# Mutating an antibody Fv against a Tox-MPTase4 domain

The surface covered by this antibody Fv was made of two stretches of the target, far apart in sequence, each containing both helix and loop. It was rich in lysine, with aspartates, leucines and a tyrosine in between. The target was a Tox-MPTase4 domain-containing protein from Flavobacteriaceae, and the sequence used may represent only one domain of it.

Target sequence: MIKNSTELIAFHEMSHVKHFEEVGEVVYKNLKDLDKEMYVWKQILNNRSKWTKVELNDALKSINRLRVKKYDLEPIKIK

Starting Fv: VH: DVQLQESGPSLVKPSQTLSLTCSVTGDSITSNDWSWIRKFPGNRLEYMGYVSDSGSTVYNPSLKSRISITRDTSKNQYYLDLNSVTTEDTATYYCANDNFGYWGQGTLVTVSA VL: DIVLTQSPATLSVTPGNSVSLSCRASQSVLSALHWYQQKSHESPRLLIKYANIRESGIPSRFRGRGRGTRFRLSINSVETEDFGMYFCQQHLFKIDTFGGGTKLEIK

Predicted starting complex, target first:
């Protein structure tokens, strides 16, 4: 349980690094936080088999808090 | 439900500081990012910048040395200061949340000697 | 640095007809493109967010499409209250930018 959370945290941060490398420093630093976190969410979802249901649900709650509270978007739903 | 209202002077002299207040009701200013936008004569819109939910700021580079956006969380207000104005700063000024679902009514500020 | 170019600058239409407004971005904004209506002496009104999501209370005759650099706003069966200015806005970057607008006017 704690080990899986640590792996997800590391994957989250590495996904930000991957995003930074893909778009470059100037673009990355000027992106809104929604785009940065949506990129990470897509990486997490694309690697879905690595995560427990609890881990995936926690990541989902985090992105949906940002989407709904700050951006007035519908929450993402997964099966 | 969320309402924003701009207040401040409608006339400012060149070289002075333009100072505006946005009063927010229906939401806490610590719950969102809050923006200033202006509309020039001729219908051009310019995004000026925001103050974030944490109190950090981002400014349009075209205004970077002249603009300051601050807030007072106890009054649920945030502020625009634009220094060293010229007649080119004549515009209608809007406050808005940074997802732009809620806008103030706008206030026309004329810069004239 | 993102320039949004709207065309046409003015669009004359008879009520009941349909129109399409164009917004082109100088570089990709993915789907982070919003559309606004602004009538005389009013604040801008958000119509469409993220290319194709209608804001609550916006009539279904307004439809947004596009991704990347090319976006369109369609208005089916234009009504008299639809005349006014229309702006696109990119919301991908921290410093938003707006298009120059399209004026929708009665023919």
């Amino acid at each position: 349980m704690i080990k899986n959370s640590t792996e997800l945290i590391a994957f989250h941060e590495m996904s930000h690094v991957k995003h930074f490398e893909e778009v470059g420093e100037v673009v990355y630093k000027n992106l809104k936080d929604l785009d940065k976190e949506m990129y990470v969410w897509k990486q997490i979802l694309n690697n879905r088999s690595k995560w427990t249901k609890v881990e995936l649900n926690d990541a989902l709650k985090s992105i949906n808090r940002l989407r709904v509270k700050k951006y007035d978007l519908e929450p993402i739903k997964i099966k | 439900d969320v309402q924003l209202q701009e207040s401040g002077p409608s006339l400012v002299k060149p070289s002075q500081t333009l100072s505006l207040t946005c009063s927010v009701t229906g939401d806490s200013i610590t719950s969102n990012d809050w923006s200033w936008i202006r509309k020039f004569p001729g219908n051009r819109l310019e995004y000026m910048g925001y103050v974030s939910d944490s109190g950090s700021t981002v400014y349009n580079p075209s205004l970077k040395s002249r603009i300051s956006i601050t807030r007072d969380t106890s009054k649920n207000q945030y502020y625009l200061d634009l220094n060293s104005v010229t007649t080119e700063d004549t515009a209608t000024y809007y406050c808005a949340n940074d997802n732009f679902g809620y806008w103030g009514q706008g206030t026309l500020v004329t810069v004239s000697a | 640095d993102i320039v949004l170019t709207q065309s046409p600058a003015t669009l004359s239409v008879t009520p009941g007809n349909s129109v399409s407004l164009s917004c082109r971005a100088s570089q990709s904004v993915l789907s982070a493109l919003h559309w606004y209506q602004q009538k005389s002496h009013e604040s801008p009104r958000l119509l469409i967010k993220y290319a194709n999501i209608r804001e609550s209370g916006i009539p279904s005759r307004f439809r947004g499409r596009g991704r990347g650099t090319r976006f369109r706003l369609s208005i089916n069966s234009v009504e008299t209250e639809d005349f006014g200015m229309y702006f696109c806005q990119q919301h991908l970057f921290k410093i938003d930018t707006f298009g120059g607008g399209t004026k929708l006017e009665i023919k």

Structures and outcomes were all computed, not measured, with each effect resting on how a structure prediction model scored the interface. The prefixes H: and L: mark the binder's heavy and light chains, and residues without a prefix belong to the target. Numbering is sequential along each chain and follows no antibody scheme.

In the starting model, CDR-L3 lay along the stretch from Lys29 to Lys36. CDR-H1, CDR-H3 and CDR-L2 met the other stretch, from Lys70 to Leu73. Each round mutated the running best and was compared with it.

## Round 1: L:L92D

L:L92D was predicted to impair binding severely. In CDR-L3, L:Leu92 had packed against Leu31 and Asp35 while its backbone hydrogen-bonded to that of Lys32. The variant could not be placed on the target with confidence, so its contacts were unknown. Aspartate probably suited the site poorly because it removed a nonpolar surface and brought a negative charge close to Asp35.

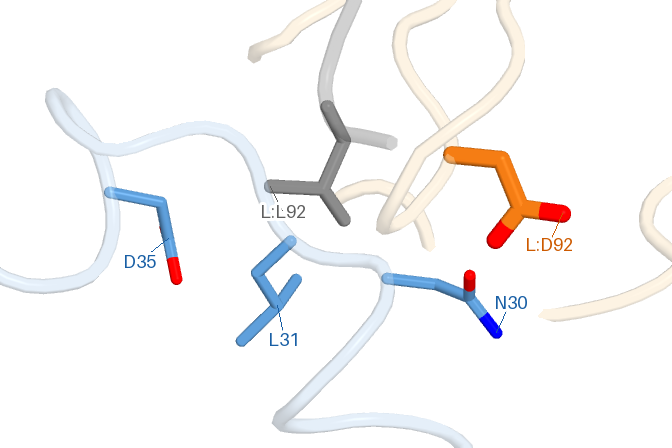
L:L92D laid onto the earlier pose near Asn30, Leu31 and Asp35, with the old side chain in gray, the new one in orange and target residues in blue. Each close-up shows one of several predicted models, with close polar atoms joined by dashes; the discussion ignores those that don't recur across predictions.

## Round 2: L:L92F

With L:L92F, predicted affinity decreased sharply. Phenylalanine kept the position hydrophobic, yet no reliable model of the complex emerged. Its large, flat ring may not have fitted where leucine lay against Leu31 and Asp35. Together, the two substitutions suggested that both shape and nonpolar character mattered here.

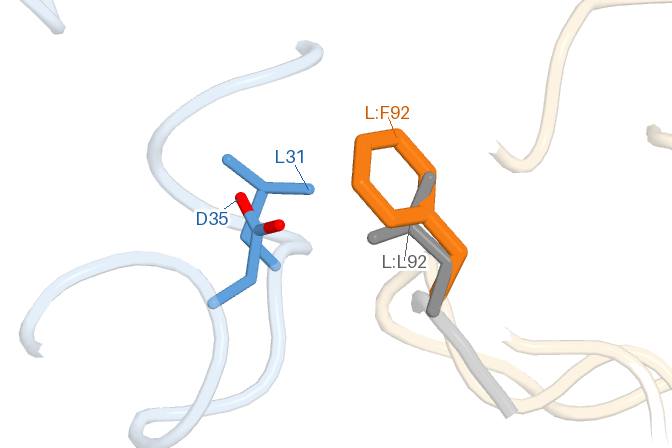
L:L92F superimposed on the earlier pose, beside Leu31 and Asp35.

## Round 3: L:L30I

L:L30I left predicted affinity about the same and was not kept. L:Leu30, in CDR-L1, only grazed Asp35, and isoleucine did likewise. Neither aliphatic side chain had much to offer a carboxylate, which may be why the exchange made little difference.

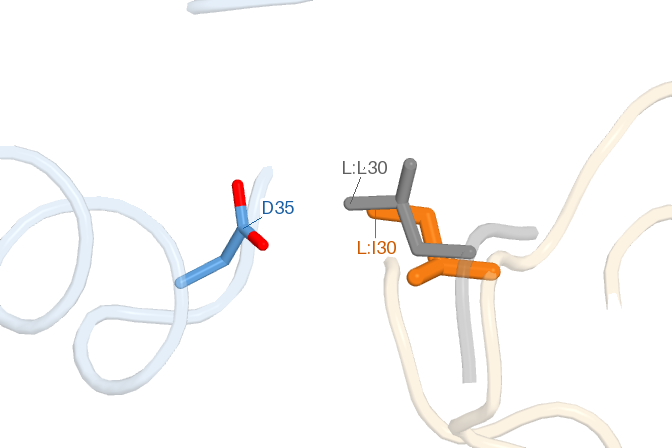
L:L30I shown next to Asp35.

## Round 4: H:D33E

H:D33E underperformed in silico by a wide margin. H:Asp33, in CDR-H1, had rested against Lys70 and formed a salt bridge with it. Glutamate preserved the charge but reached one methylene farther, and the variant's binding mode was uncertain. A negative charge alone was apparently not enough, perhaps because the carboxylate had to sit at a particular distance from the backbone.

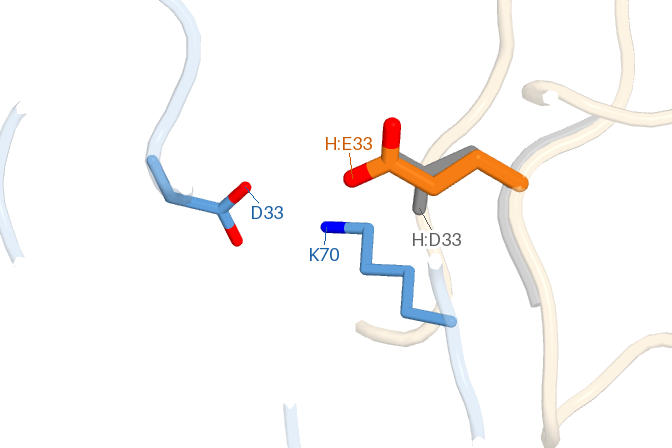
H:D33E laid onto the earlier pose, with the target's Asp33 and Lys70.

## Round 5: H:D33N

H:D33N was expected to hurt binding badly. Asparagine is close to aspartate in size, but its neutral amide cannot form a salt bridge with Lys70. The prediction again settled on no dependable pose. Read alongside the glutamate result, this implied that the position needed both the charge and the short reach of aspartate.

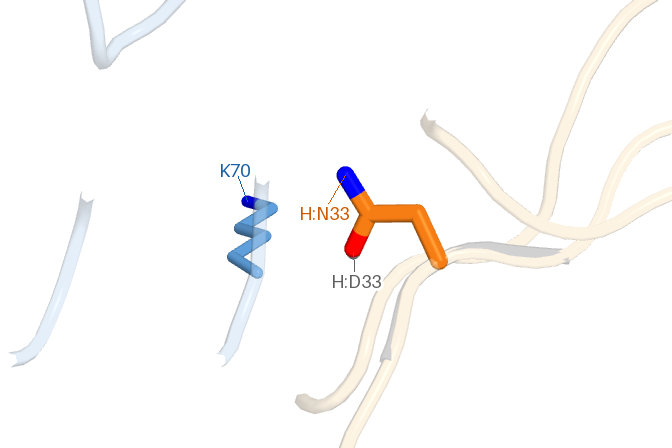
H:D33N overlaid on the earlier pose near Lys70.

## Round 6: L:Y50W + L:F93T

Predicted affinity was much lower with L:Y50W + L:F93T. L:Tyr50, in CDR-L2, had lain against Leu34 and Leu73, bridging the two stretches of the target, while L:Phe93 in CDR-L3 had covered Asn30 and Leu31. Tryptophan may have crowded the first site, and the small, polar threonine may have left the second underfilled. With both changed at once and no trustworthy pose, the loss could not be assigned to either.

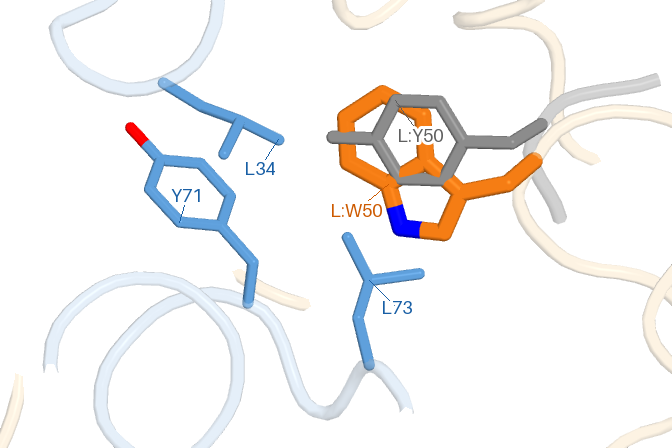
The L:Y50W mutation with Leu34, Tyr71 and Leu73.

## Round 7: L:F93I

L:F93I was predicted to impair binding. This time L:Phe93 was changed alone, to a residue that was still hydrophobic, but the resulting complex was too uncertain to read contacts from. The broad face of the ring plausibly covered Asn30 and Leu31 better than a smaller, branched side chain could.

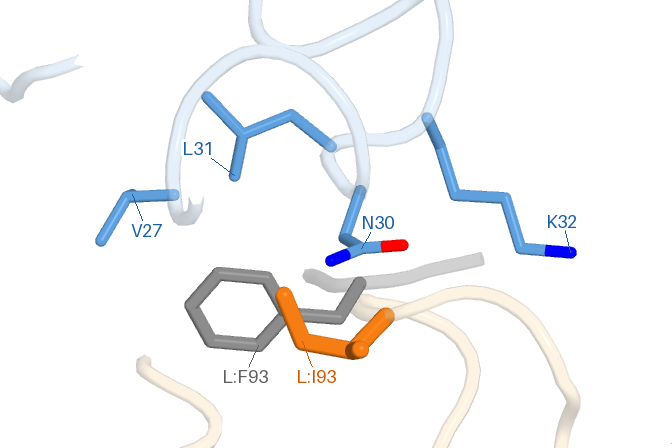
L:F93I among Val27, Asn30, Leu31 and Lys32.

## Round 8: H:D98M

H:D98M performed about as well as the running best in silico and was not adopted. In CDR-H3, H:Asp98 had formed a salt bridge with Lys32, whereas methionine leaned on Tyr71. Elsewhere, H:Asp27 gained a salt bridge with Lys69, and H:Asn32 hydrogen-bonded to the Lys69 backbone and packed against Lys70. These gains may have offset the lost charge pair.

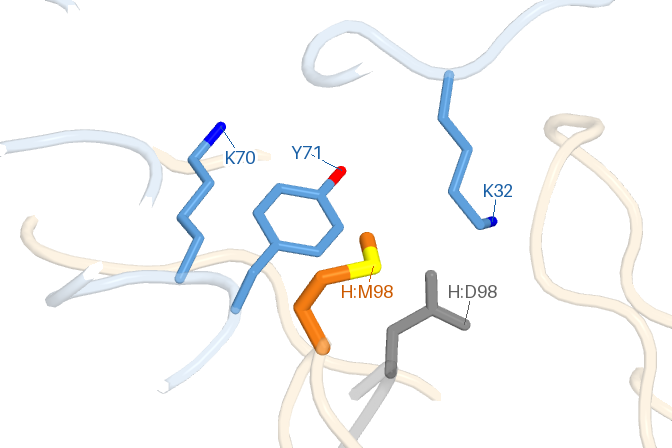
H:D98M with Lys32, Lys70 and Tyr71.

## Round 9: H:D33G

Predicted affinity fell steeply with H:D33G. Glycine removed the side chain that had packed and paired with Lys70, and it may also have loosened CDR-H1. The model could not position this variant reliably. Lengthening, neutralizing and removing the side chain had all been costly, which pointed to H:Asp33 as an anchor.

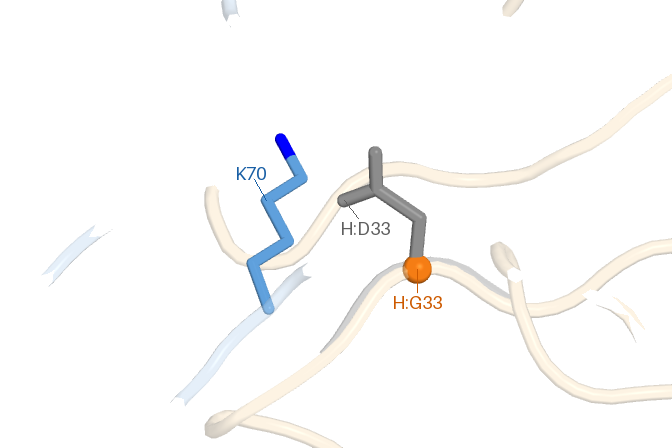
H:D33G placed on the earlier pose beside Lys70.

## Round 10: L:L30Y + L:Y50D

L:L30Y + L:Y50D strongly underperformed in silico. Tyrosine added bulk where L:Leu30 had only brushed Asp35, and aspartate put a charge where the L:Tyr50 ring had met Leu34 and Leu73. Losing that hydrophobic packing was a plausible cause, but the pose was unresolved and neither mutation was tested alone. The starting design remained the running best.

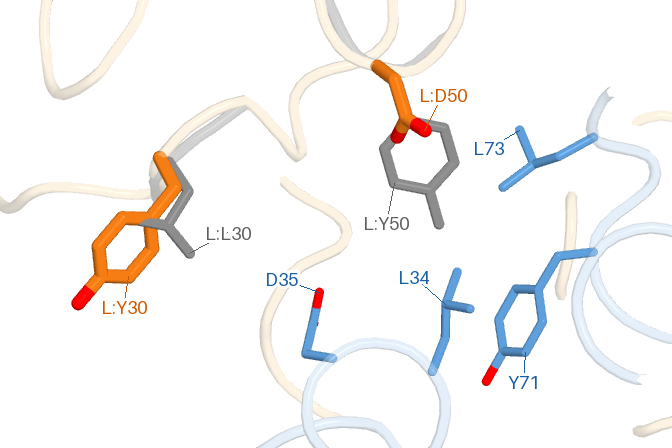
L:L30Y + L:Y50D with Leu34, Asp35, Tyr71 and Leu73.

## Round 11: L:L30K

L:L30K was predicted to improve binding and became the running best. Where leucine had made only glancing contact with Asp35, lysine formed a salt bridge. Its long, flexible side chain and positive charge probably supplied what both leucine and isoleucine lacked, turning a marginal neighbor of the carboxylate into a partner.

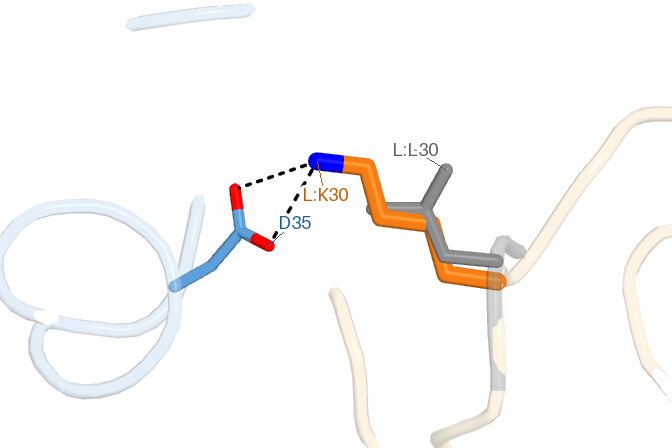
L:L30K shown with Asp35.

## Round 12: H:N99L

With H:N99L, predicted affinity was lower than for the running best. H:Asn99, in CDR-H3, had hydrogen-bonded to the backbone of Lys70 and packed against Tyr71. Leucine packed against both residues but had no polar group for a hydrogen bond. The added nonpolar contact apparently did not make up for losing the amide, and asparagine was retained.

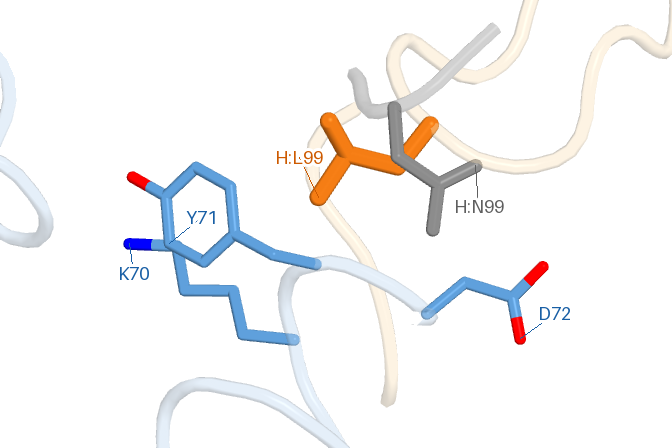
H:N99L alongside Lys70, Tyr71 and Asp72.

## Round 13: L:I53K + L:D96N

L:I53K + L:D96N outperformed the running best in silico, and both mutations were carried forward. In CDR-L2, L:Ile53 had scarcely reached Leu73, whereas lysine packed against it, presumably through its methylene groups. In CDR-L3, L:Asp96 had formed a salt bridge with Lys32 in the starting model but was only in marginal contact by this stage, as was the asparagine that replaced it.

The new packing might explain the gain, as might the shift toward positive charge on the light chain. No variant separated the two mutations, so the credit belonged to the pair.

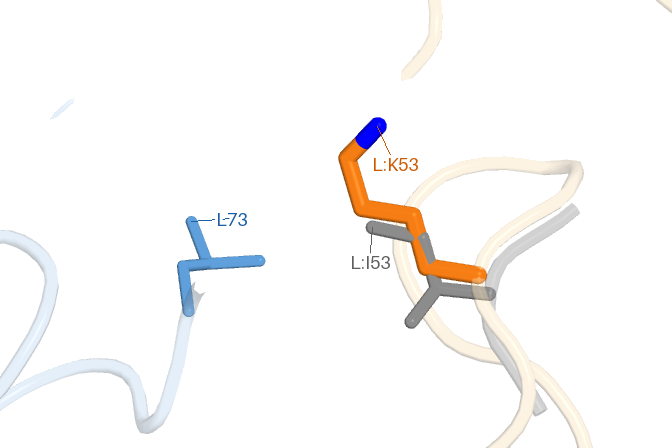
The L:I53K mutation beside Leu73.

## Round 14: L:K30N

Predicted affinity decreased with L:K30N, so lysine stayed. The salt bridge from L:Lys30 to Asp35 disappeared, and the shorter, neutral asparagine hardly reached that residue. This supported the earlier reading that polarity alone was insufficient and that the position benefited from a positive charge on a long side chain.

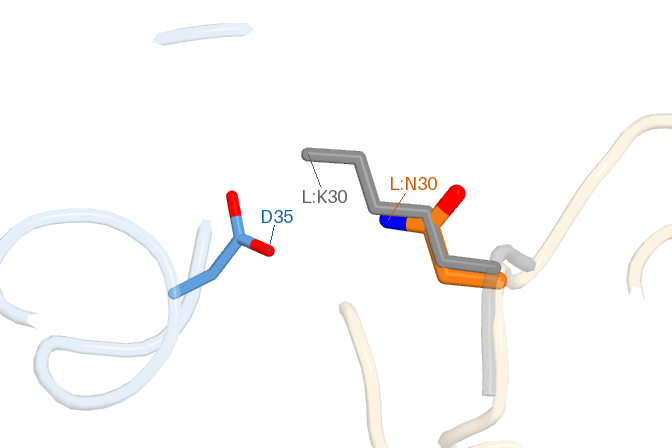
L:K30N shown near Asp35.

## Round 15: H:G101P

H:G101P was expected to help binding and became the running best. Neither glycine nor proline at this CDR-H3 position made a persistent contact with the target, but other residues changed theirs. H:Phe100 gained packing against Asp72, and H:Asn32 against Lys70. H:Asn99 gave up its hydrogen bond to the Lys70 backbone and formed one with Lys32.

Proline restricts the backbone far more than glycine does, so it may have held the loop in a more favorable shape. The switch at H:Asn99 also suggested that its hydrogen-bonding ability mattered more than its particular partner.

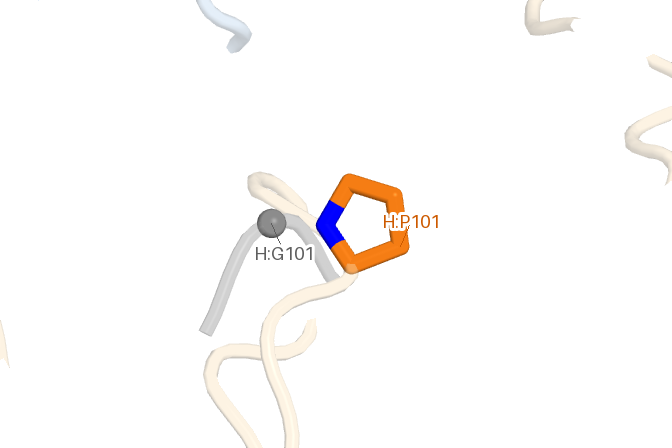
H:G101P, with no target residue close enough to be drawn.

## The best design

The best design overall carried H:G101P + L:L30K + L:I53K + L:D96N. Its predicted affinity was much higher than that of the starting Fv, and its interface was modelled with confidence.

Final Fv: VH: DVQLQESGPSLVKPSQTLSLTCSVTGDSITSNDWSWIRKFPGNRLEYMGYVSDSGSTVYNPSLKSRISITRDTSKNQYYLDLNSVTTEDTATYYCANDNFPYWGQGTLVTVSA VL: DIVLTQSPATLSVTPGNSVSLSCRASQSVKSALHWYQQKSHESPRLLIKYANKRESGIPSRFRGRGRGTRFRLSINSVETEDFGMYFCQQHLFKINTFGGGTKLEIK

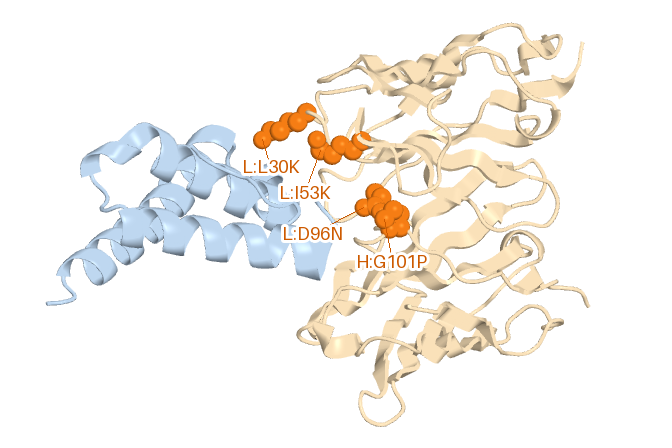
The whole final complex, with the target in pale blue, the binder in pale orange and the side chains that differ from the start as orange spheres.

## What the target wanted from a binder

The predictions favored charged side chains of the right length opposite the target's charges. The clearest cases were aspartate at H:33, which paired with both Lys70 and Lys32 in the final model, and lysine at L:30, which reached Asp35. H:Asp98 also paired with Lys32, although methionine was tolerated there. H:Asp53 met Lys70 and the framework residue L:Lys49 met Asp72, but neither was mutated.

Around Leu31, the predictions favored leucine at L:92 and an aromatic ring at L:93, on a CDR-L3 that also hydrogen-bonded to the target's backbone. Tyrosine at L:50 looked worth keeping against Leu34 and Leu73, though it was only ever changed alongside another residue. L:Lys53 and L:Asn96 were supported as a pair. In CDR-H3, the preference was for a hydrogen-bonding side chain at H:99 and proline at H:101, with H:Phe100 lying across Lys69 to Asp72.

The changes to avoid, by these predictions, were lengthening, neutralizing or removing the H:Asp33 side chain, putting an acid or a bulky ring at L:92, shrinking L:Phe93, making H:Asn99 nonpolar and giving up the positive charge at L:30.